The target is the phosphohistidine phosphatase SixA from Acidobacteriota.

Target sequence: MSFELYLIRHGPAEGRGDAWPDDAKRPLTEQGMSRLRKSARGLSALGVAFDVILTSPLVRTRQTAEIVAAELDTRPVLVNTESLAPEGTYAAVVAELEKHAKRTRLALVGHEPGIGELAARLIGSRHAIPFKKGAVCRIDVDALPPSGPGELRWFLTSRVLRMLGK

Starting binder sequence: MKVEVLEAKIIDTPDYLVILQLILEKKGDIVRPVALVKDKKTGKEWKDGIVEYDRKTGELTILE

Structure prediction before any mutation:
């Protein structure tokens, strides 16, 4: 059995500042949401489908997960997890993934730098993969927890995903 | 030089042609997922989402 892991950085969010004193509540911009809908259609055009979406509990990551779920036919289950929040760790993410090992197609919605560091750890790279907002990569692993380095199948920017989605 | 295209996926839309390739080099030590994009209206082509990593050393770069 193999697992398809899709690592997603949340889309463009409102700027930090006085309007958003609680960073956890800072939402996606309206343009960010519009672009994410197109990107999600691009994922659908690739034949991507998720059984479960694991997301950081912050508003901008939850909104990203909800938009992606709404554009896919499979209607994935959405799960909030602190393991994908900014203070989360690789070990916490792997422990969370193990709870979902009956499902083979898992999306993980998170933040930089953690999401890029997670991708690097999964493939055995010494260097984090720099995710732009709305970028997605696919990494295949042999098990949860992985028994060895996974394989990076593709890494796509929001721009390319939107082109695929029209 | 020996380059192996392990797989390719073609996505053909009204406005864009996108080819996703997974390329292996140096006996499979170097891995390069590549998105090749063509804008059908202008004919412009470019590469996007290019990552190269060496499974032996762990080195990774983003190529533009």
């Amino acid at each position: 059995m193999s697992f398809e892991l899709y690592l997603i950085r949340h889309g463009p969010a409102e700027g930090r500042g006085d309007a958003w004193p609680d960073d956890a509540k800072r939402p996606l911009t309206e343009q960010g949401m519009s672009r994410l809908r197109k990107s999600a259609r691009g994922l659908s055009a690739l034949g991507v489908a998720f059984d479960v979406i694991l997301t950081s509990p912050l508003v901008r990551t939850r909104q990203t997960a909800e938009i992606v779920a709404a554009e896919l036919d499979t209607r994935p289950v959405l799960v909030n997890t602190e393991s994908l929040a900014p203070e989360g760790t690789y070990a916490a993410v792997v422990a969370e993934l193990e709870k979902h090992a009956k499902r083979t197609r898992l999306a993980l919605v998170g933040h930089e730098p953690g999401i890029g560091e997670l991708a690097a750890r999964l493939i055995g790279s010494r260097h984090a993969i720099p995710f732009k907002k709305g970028a997605v990569c696919r990494i295949d692993v042999d098990a949860l927890p992985p028994s060895g380095p996974g394989e990076l199948r593709w890494f796509l920017t929001s721009r390319v995903l939107r082109m695929l989605g029209k | 030089m020996k380059v192996e295209v392990l797989e390719a996926k073609i996505i053909d839309t009204p406005d864009y042609l996108v080819i996703l390739q997974l390329i292996l080099e140096k006996k499979g030590d170097i891995v390069r997922p590549v998105a090749l994009v063509k804008d059908k209206k202008t004919g412009k082509e470019w590469k996007d989402g290019i990552v190269e990593y060496d499974r032996k050393t762990g080195e990774l770069t983003i190529l533009e």

All structures here, and all judgments of whether a substitution strengthens, weakens or preserves binding, are computed rather than measured.

The first mutant carries V18R, in strand 2 of the binder, where the valine rests against target L164. It is predicted to be strongly deleterious relative to the starting design, which remains the baseline. The mutant cannot be placed on the target with confidence. A long, charged arginine probably fits poorly where a compact hydrophobic side chain meets a leucine.

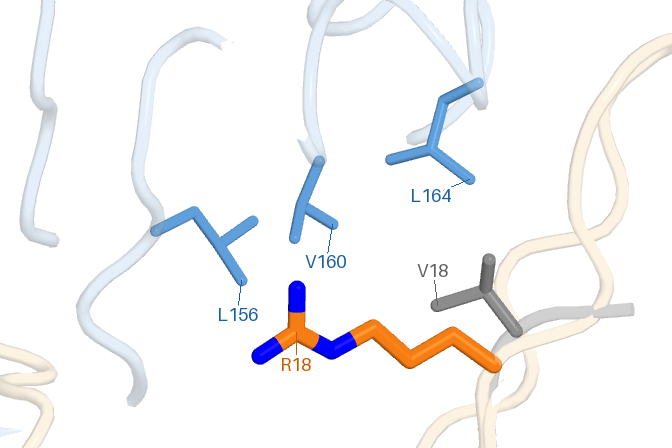
V18R, laid onto the baseline pose, with the old side chain in gray, the new one in orange and target L156, V160 and L164 in blue. In every panel, a dashed line is a polar contact in that particular model; a bond that most other predictions lack is treated as absent in the text.

Further along strand 2, L20K replaces a leucine that nestles against target L46, W154 and L156. By the score, this mutant is far inferior and is dropped. No reliable binding mode emerges, likely because these nonpolar residues cannot compensate for burying a lysine's charge.

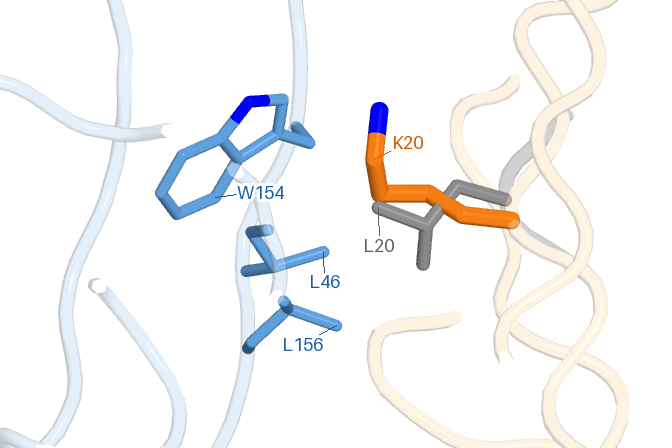
L20K beside target L46, W154 and L156.

E59K reverses a charge in strand 6, where the glutamate forms a salt bridge with target R126 and a hydrogen bond to H127. The predicted effect is strongly deleterious, so E59 stays. The lysine merely leans on H127, and binder Y53 shifts from target L152 toward I123 and S125. Swapping attraction to R126 for repulsion is a plausible cause.

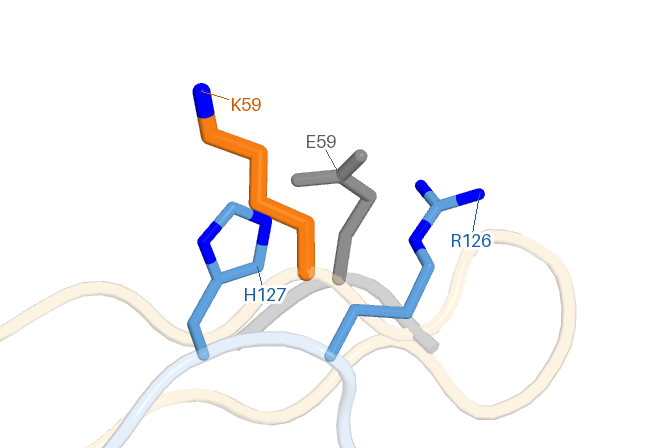
E59K with target R126 and H127.

L22D alters a strand 2 leucine that only grazes target E151, L152 and R153. The mutant is far inferior to the baseline by the score and is discarded. Its placement on the target is uncertain. Such light contacts hardly explain the loss; aspartate, a poor strand former, may unsettle the binder's own sheet.

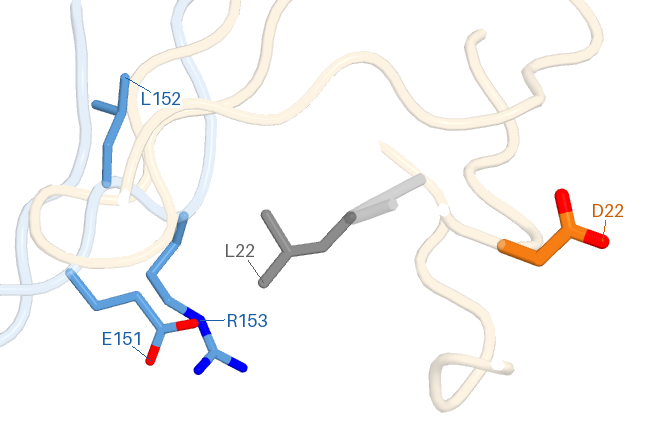
L22D, laid onto the baseline pose, near target E151, L152 and R153.

In strand 5, Y53E replaces a tyrosine that lies against target I123 and L152 and hydrogen-bonds to the L152 backbone. This is predicted to be highly deleterious, and the tyrosine is retained. The binder adopts a different pose, in which E53 finds no lasting partner. Glutamate presumably cannot stand in for a ring that covers nonpolar surface and a hydroxyl that can donate a hydrogen bond.

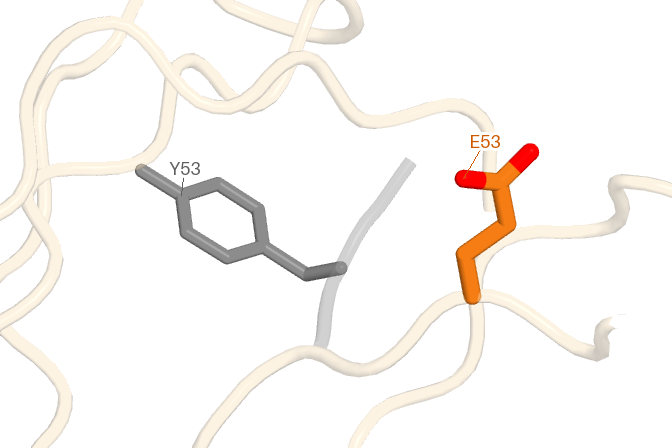
Y53E, with the old binder laid onto the new pose and no target residue near enough to be drawn.

G49S adds a small side chain to a binder loop, at a glycine that brushes target F155. The substitution is predicted to be beneficial and enters the baseline. The serine has no persistent target contact, but neighboring I50 now packs against target F155 and T157, while binder L60 loses touch with target S125. The gain may be indirect, with serine restricting the loop to a shape that presents I50.

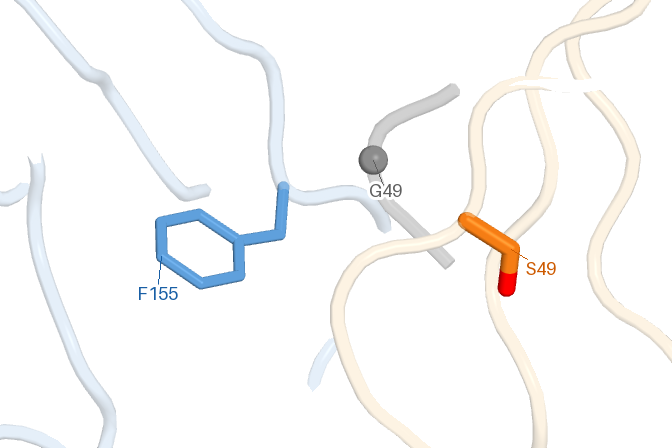
G49S next to target F155.

I11V trims a methyl group from a strand 1 isoleucine that contacts target L46 and L164. The prediction is neutral, and the baseline keeps I11. Valine holds on to L164 but no longer reaches L46, which suggests that this particular contact contributes little.

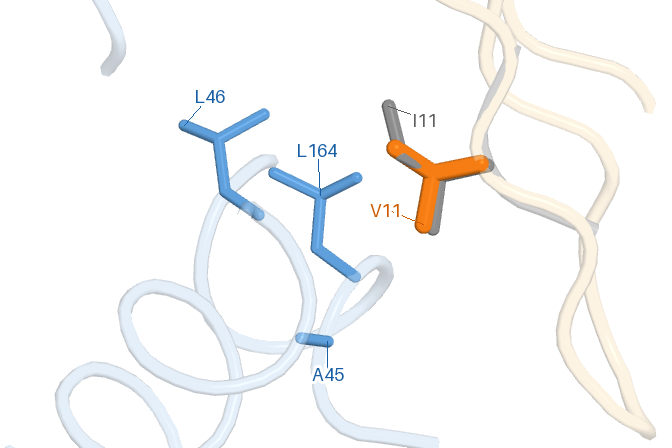
I11V with target A45, L46 and L164.

D48E lengthens an acidic side chain in strand 4 that, in the current baseline, sits against target V160. This mutant is superior by the score and becomes the baseline, now carrying G49S and D48E. Glutamate preserves the V160 contact and adds a hydrogen bond to target T157. Its extra methylene probably gives the carboxylate the necessary reach.

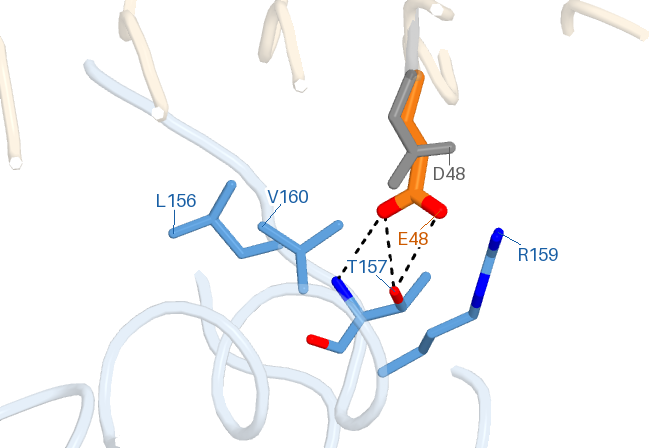
D48E among target L156, T157, R159 and V160.

E7D shortens the strand 1 glutamate that forms a salt bridge with target R153. It is predicted to be neutral and is not adopted. Aspartate makes the same bridge, so either length appears to serve. Elsewhere, binder I50 slips off target T157 at no evident net cost.

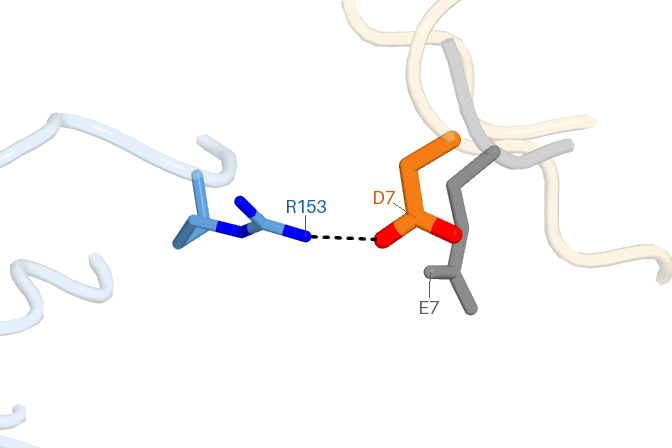
E7D and target R153.

I11V is now tried on the baseline that includes E48, where the isoleucine still touches target L46 and L164. Again the predicted effect is neutral, and I11 stays. This time valine maintains both contacts, so either branched hydrophobic residue seems adequate.

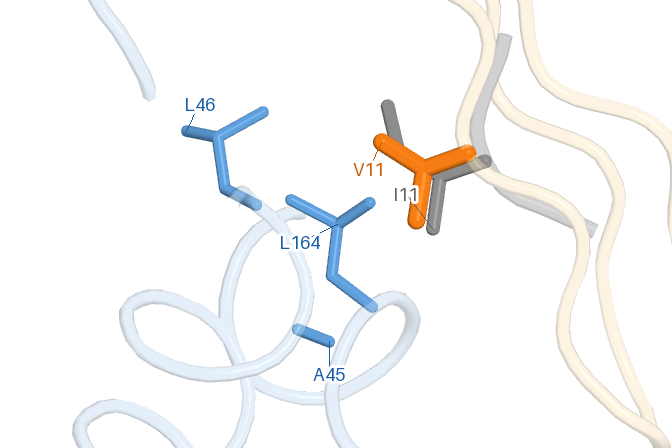
I11V on the updated baseline, near target A45, L46 and L164.

V31I enlarges a strand 3 valine in marginal contact with target L152. Predicted to be beneficial, it joins G49S and D48E in the baseline. Isoleucine also only skims L152, so the contacts do not account for the gain. Better packing within the binder is one possibility.

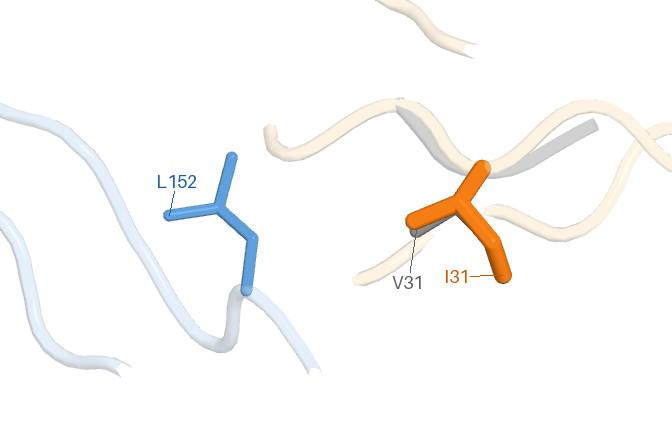
V31I beside target L152.

E7S puts a small, uncharged side chain in place of the glutamate paired with target R153. The mutant is neither superior nor inferior by the score, and the baseline is unchanged. Serine scarcely reaches R153, while binder E48 gives up its packing and backbone hydrogen bond with target T157 and forms a salt bridge with R159. The bridge at position 7 may be dispensable, or the new one may offset its loss.

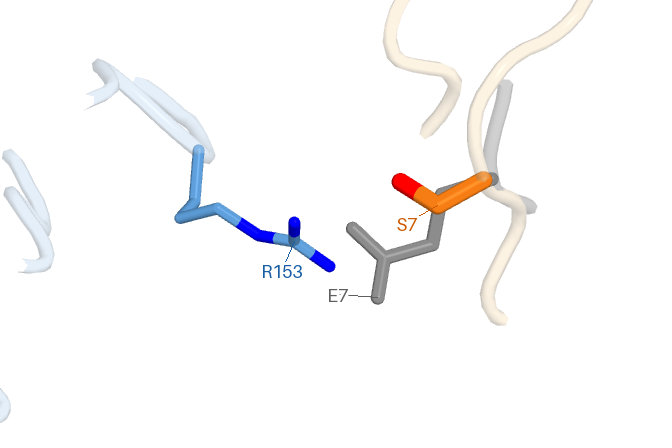
E7S with target R153.

E59K returns on the current baseline, where the glutamate still has its salt bridge to target R126 and hydrogen bond to H127. It is again predicted to be severely deleterious and is rejected. Lysine makes no stable target contact, and the backbone hydrogen bond between binder G58 and target R126 disappears. Similar results in two backgrounds suggest that the acid helps secure strand 6 to this target loop.

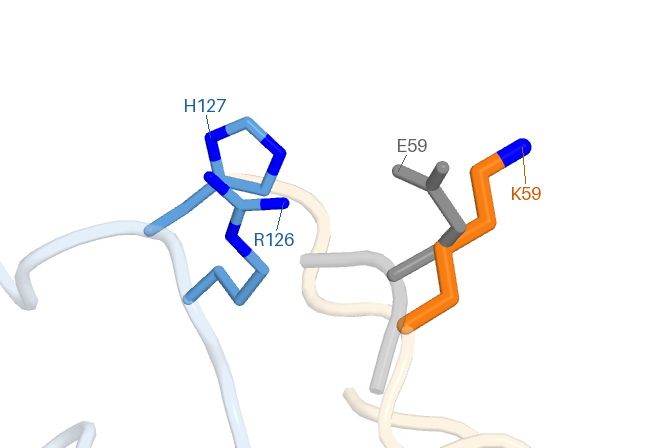
E59K on the updated baseline, with target R126 and H127.

Next door in strand 6, G58L replaces the glycine whose backbone hydrogen-bonds to that of target R126. The mutant is inferior by the score and is set aside. Leucine packs against target G124 and P149, but the backbone bond is lost, as are the hydrogen bonds from binder Y53 to target L152 and from binder E59 to target H127. Making room for the side chain probably displaces the strand.

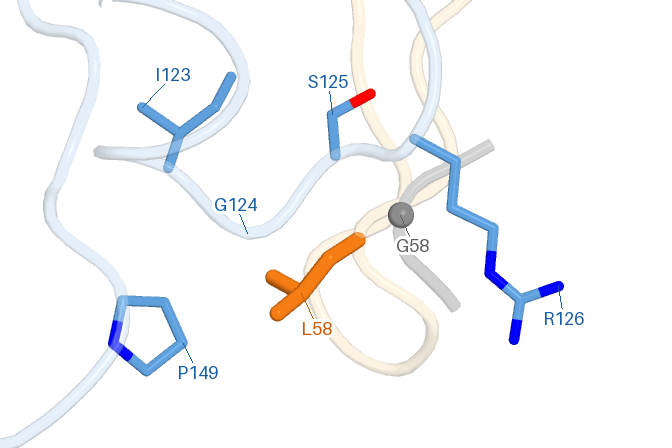
G58L among target I123, G124, S125, R126 and P149.

G58T places a smaller, polar residue at that same glycine, the backbone partner of target R126. The prediction is strongly deleterious, and G58 remains. Threonine keeps the backbone bond and adds a hydrogen bond to R126, yet binder Y53 leaves target L152 for new contacts with I123, G124 and S125. Both substitutions at position 58 break the bond from Y53 to L152 and separate binder L60 from target H127, suggesting that added bulk here disturbs the neighbors.

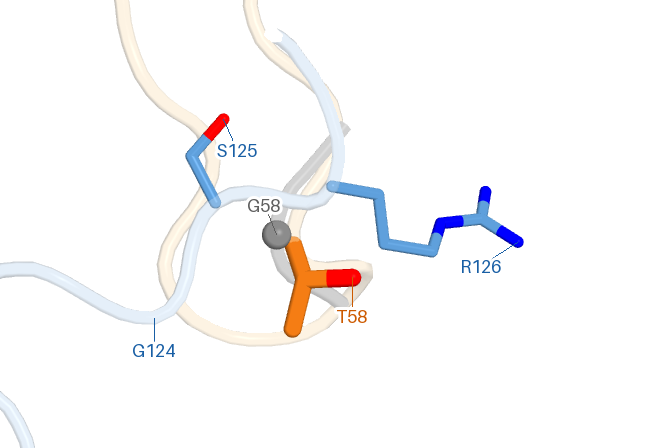
G58T with target G124, S125 and R126.

I50M changes the binder loop residue that lies on target F155 and L156. By the score it is far inferior, so isoleucine is kept. Methionine retains both contacts and also reaches target T157, while binder E48 loses its packing and backbone hydrogen bond there and pairs with R159. Binder T13 also loses its hydrogen bond to the backbone of target K166. A similar E48 shift is tolerated in E7S, so the cause may lie more in exchanging a stiff, branched side chain for a flexible one.

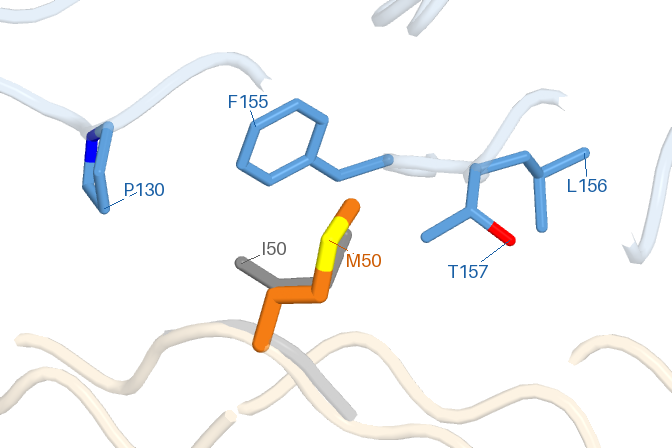
I50M near target P130, F155, L156 and T157.

I31K introduces a positive charge in strand 3, where isoleucine lightly touches target L152. The substitution is predicted to be highly deleterious and is not carried forward. Lysine packs against target E151 and forms a salt bridge with it, but binder L22 loses contact with target R153, and binder E48 trades its hydrogen bonds to target T157 for a bridge to R159. Together with V31I, this suggests that a nonpolar residue here supports the surrounding interface in a way the new charge pairs cannot replace.

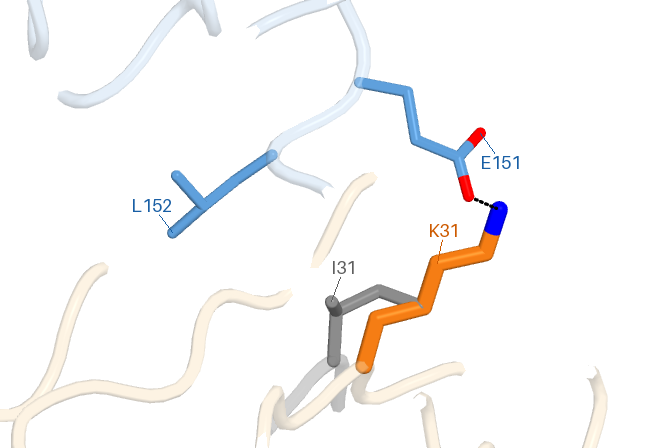
I31K with target E151 and L152.

The best design overall combines G49S, D48E and V31I. It is far superior to the start by the score, and its interface is predicted with confidence.

Final binder sequence: MKVEVLEAKIIDTPDYLVILQLILEKKGDIIRPVALVKDKKTGKEWKESIVEYDRKTGELTILE

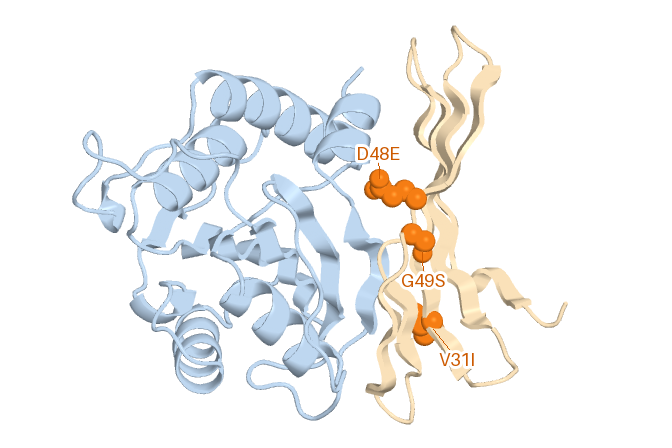
The whole final complex, with the target in pale blue, the binder in pale orange and the side chains from V31I, D48E and G49S as orange spheres.

Against this target, the predictions favor a sheet that offers nonpolar side chains to the patch formed by target L46, W154, L156 and L164. Binder V18 and L20 appear central, with either isoleucine or valine at position 11. Along the target stretch from I123 to H127, they favor a tyrosine at binder position 53 that also reaches target L152, a glycine at 58 that allows close backbone pairing, and a glutamate at 59 facing target R126. Near target F155 to V160, the preferred binder residues are a glutamate at 48, long enough to hydrogen-bond to T157, a serine at 49 and an isoleucine at 50. Binder L22 and I31 are favored despite their modest contacts, whereas position 7 accepts glutamate, aspartate or serine.

The predictions argue against charges like those tried at binder positions 18, 20, 22, 31 and 53, and against lysine at 59, added bulk at 58 and methionine at 50. They also favor judging a new contact by what happens around it: the substitutions at 50 and 58, and lysine at 31, each gain a target contact while others are lost, and all weaken predicted binding.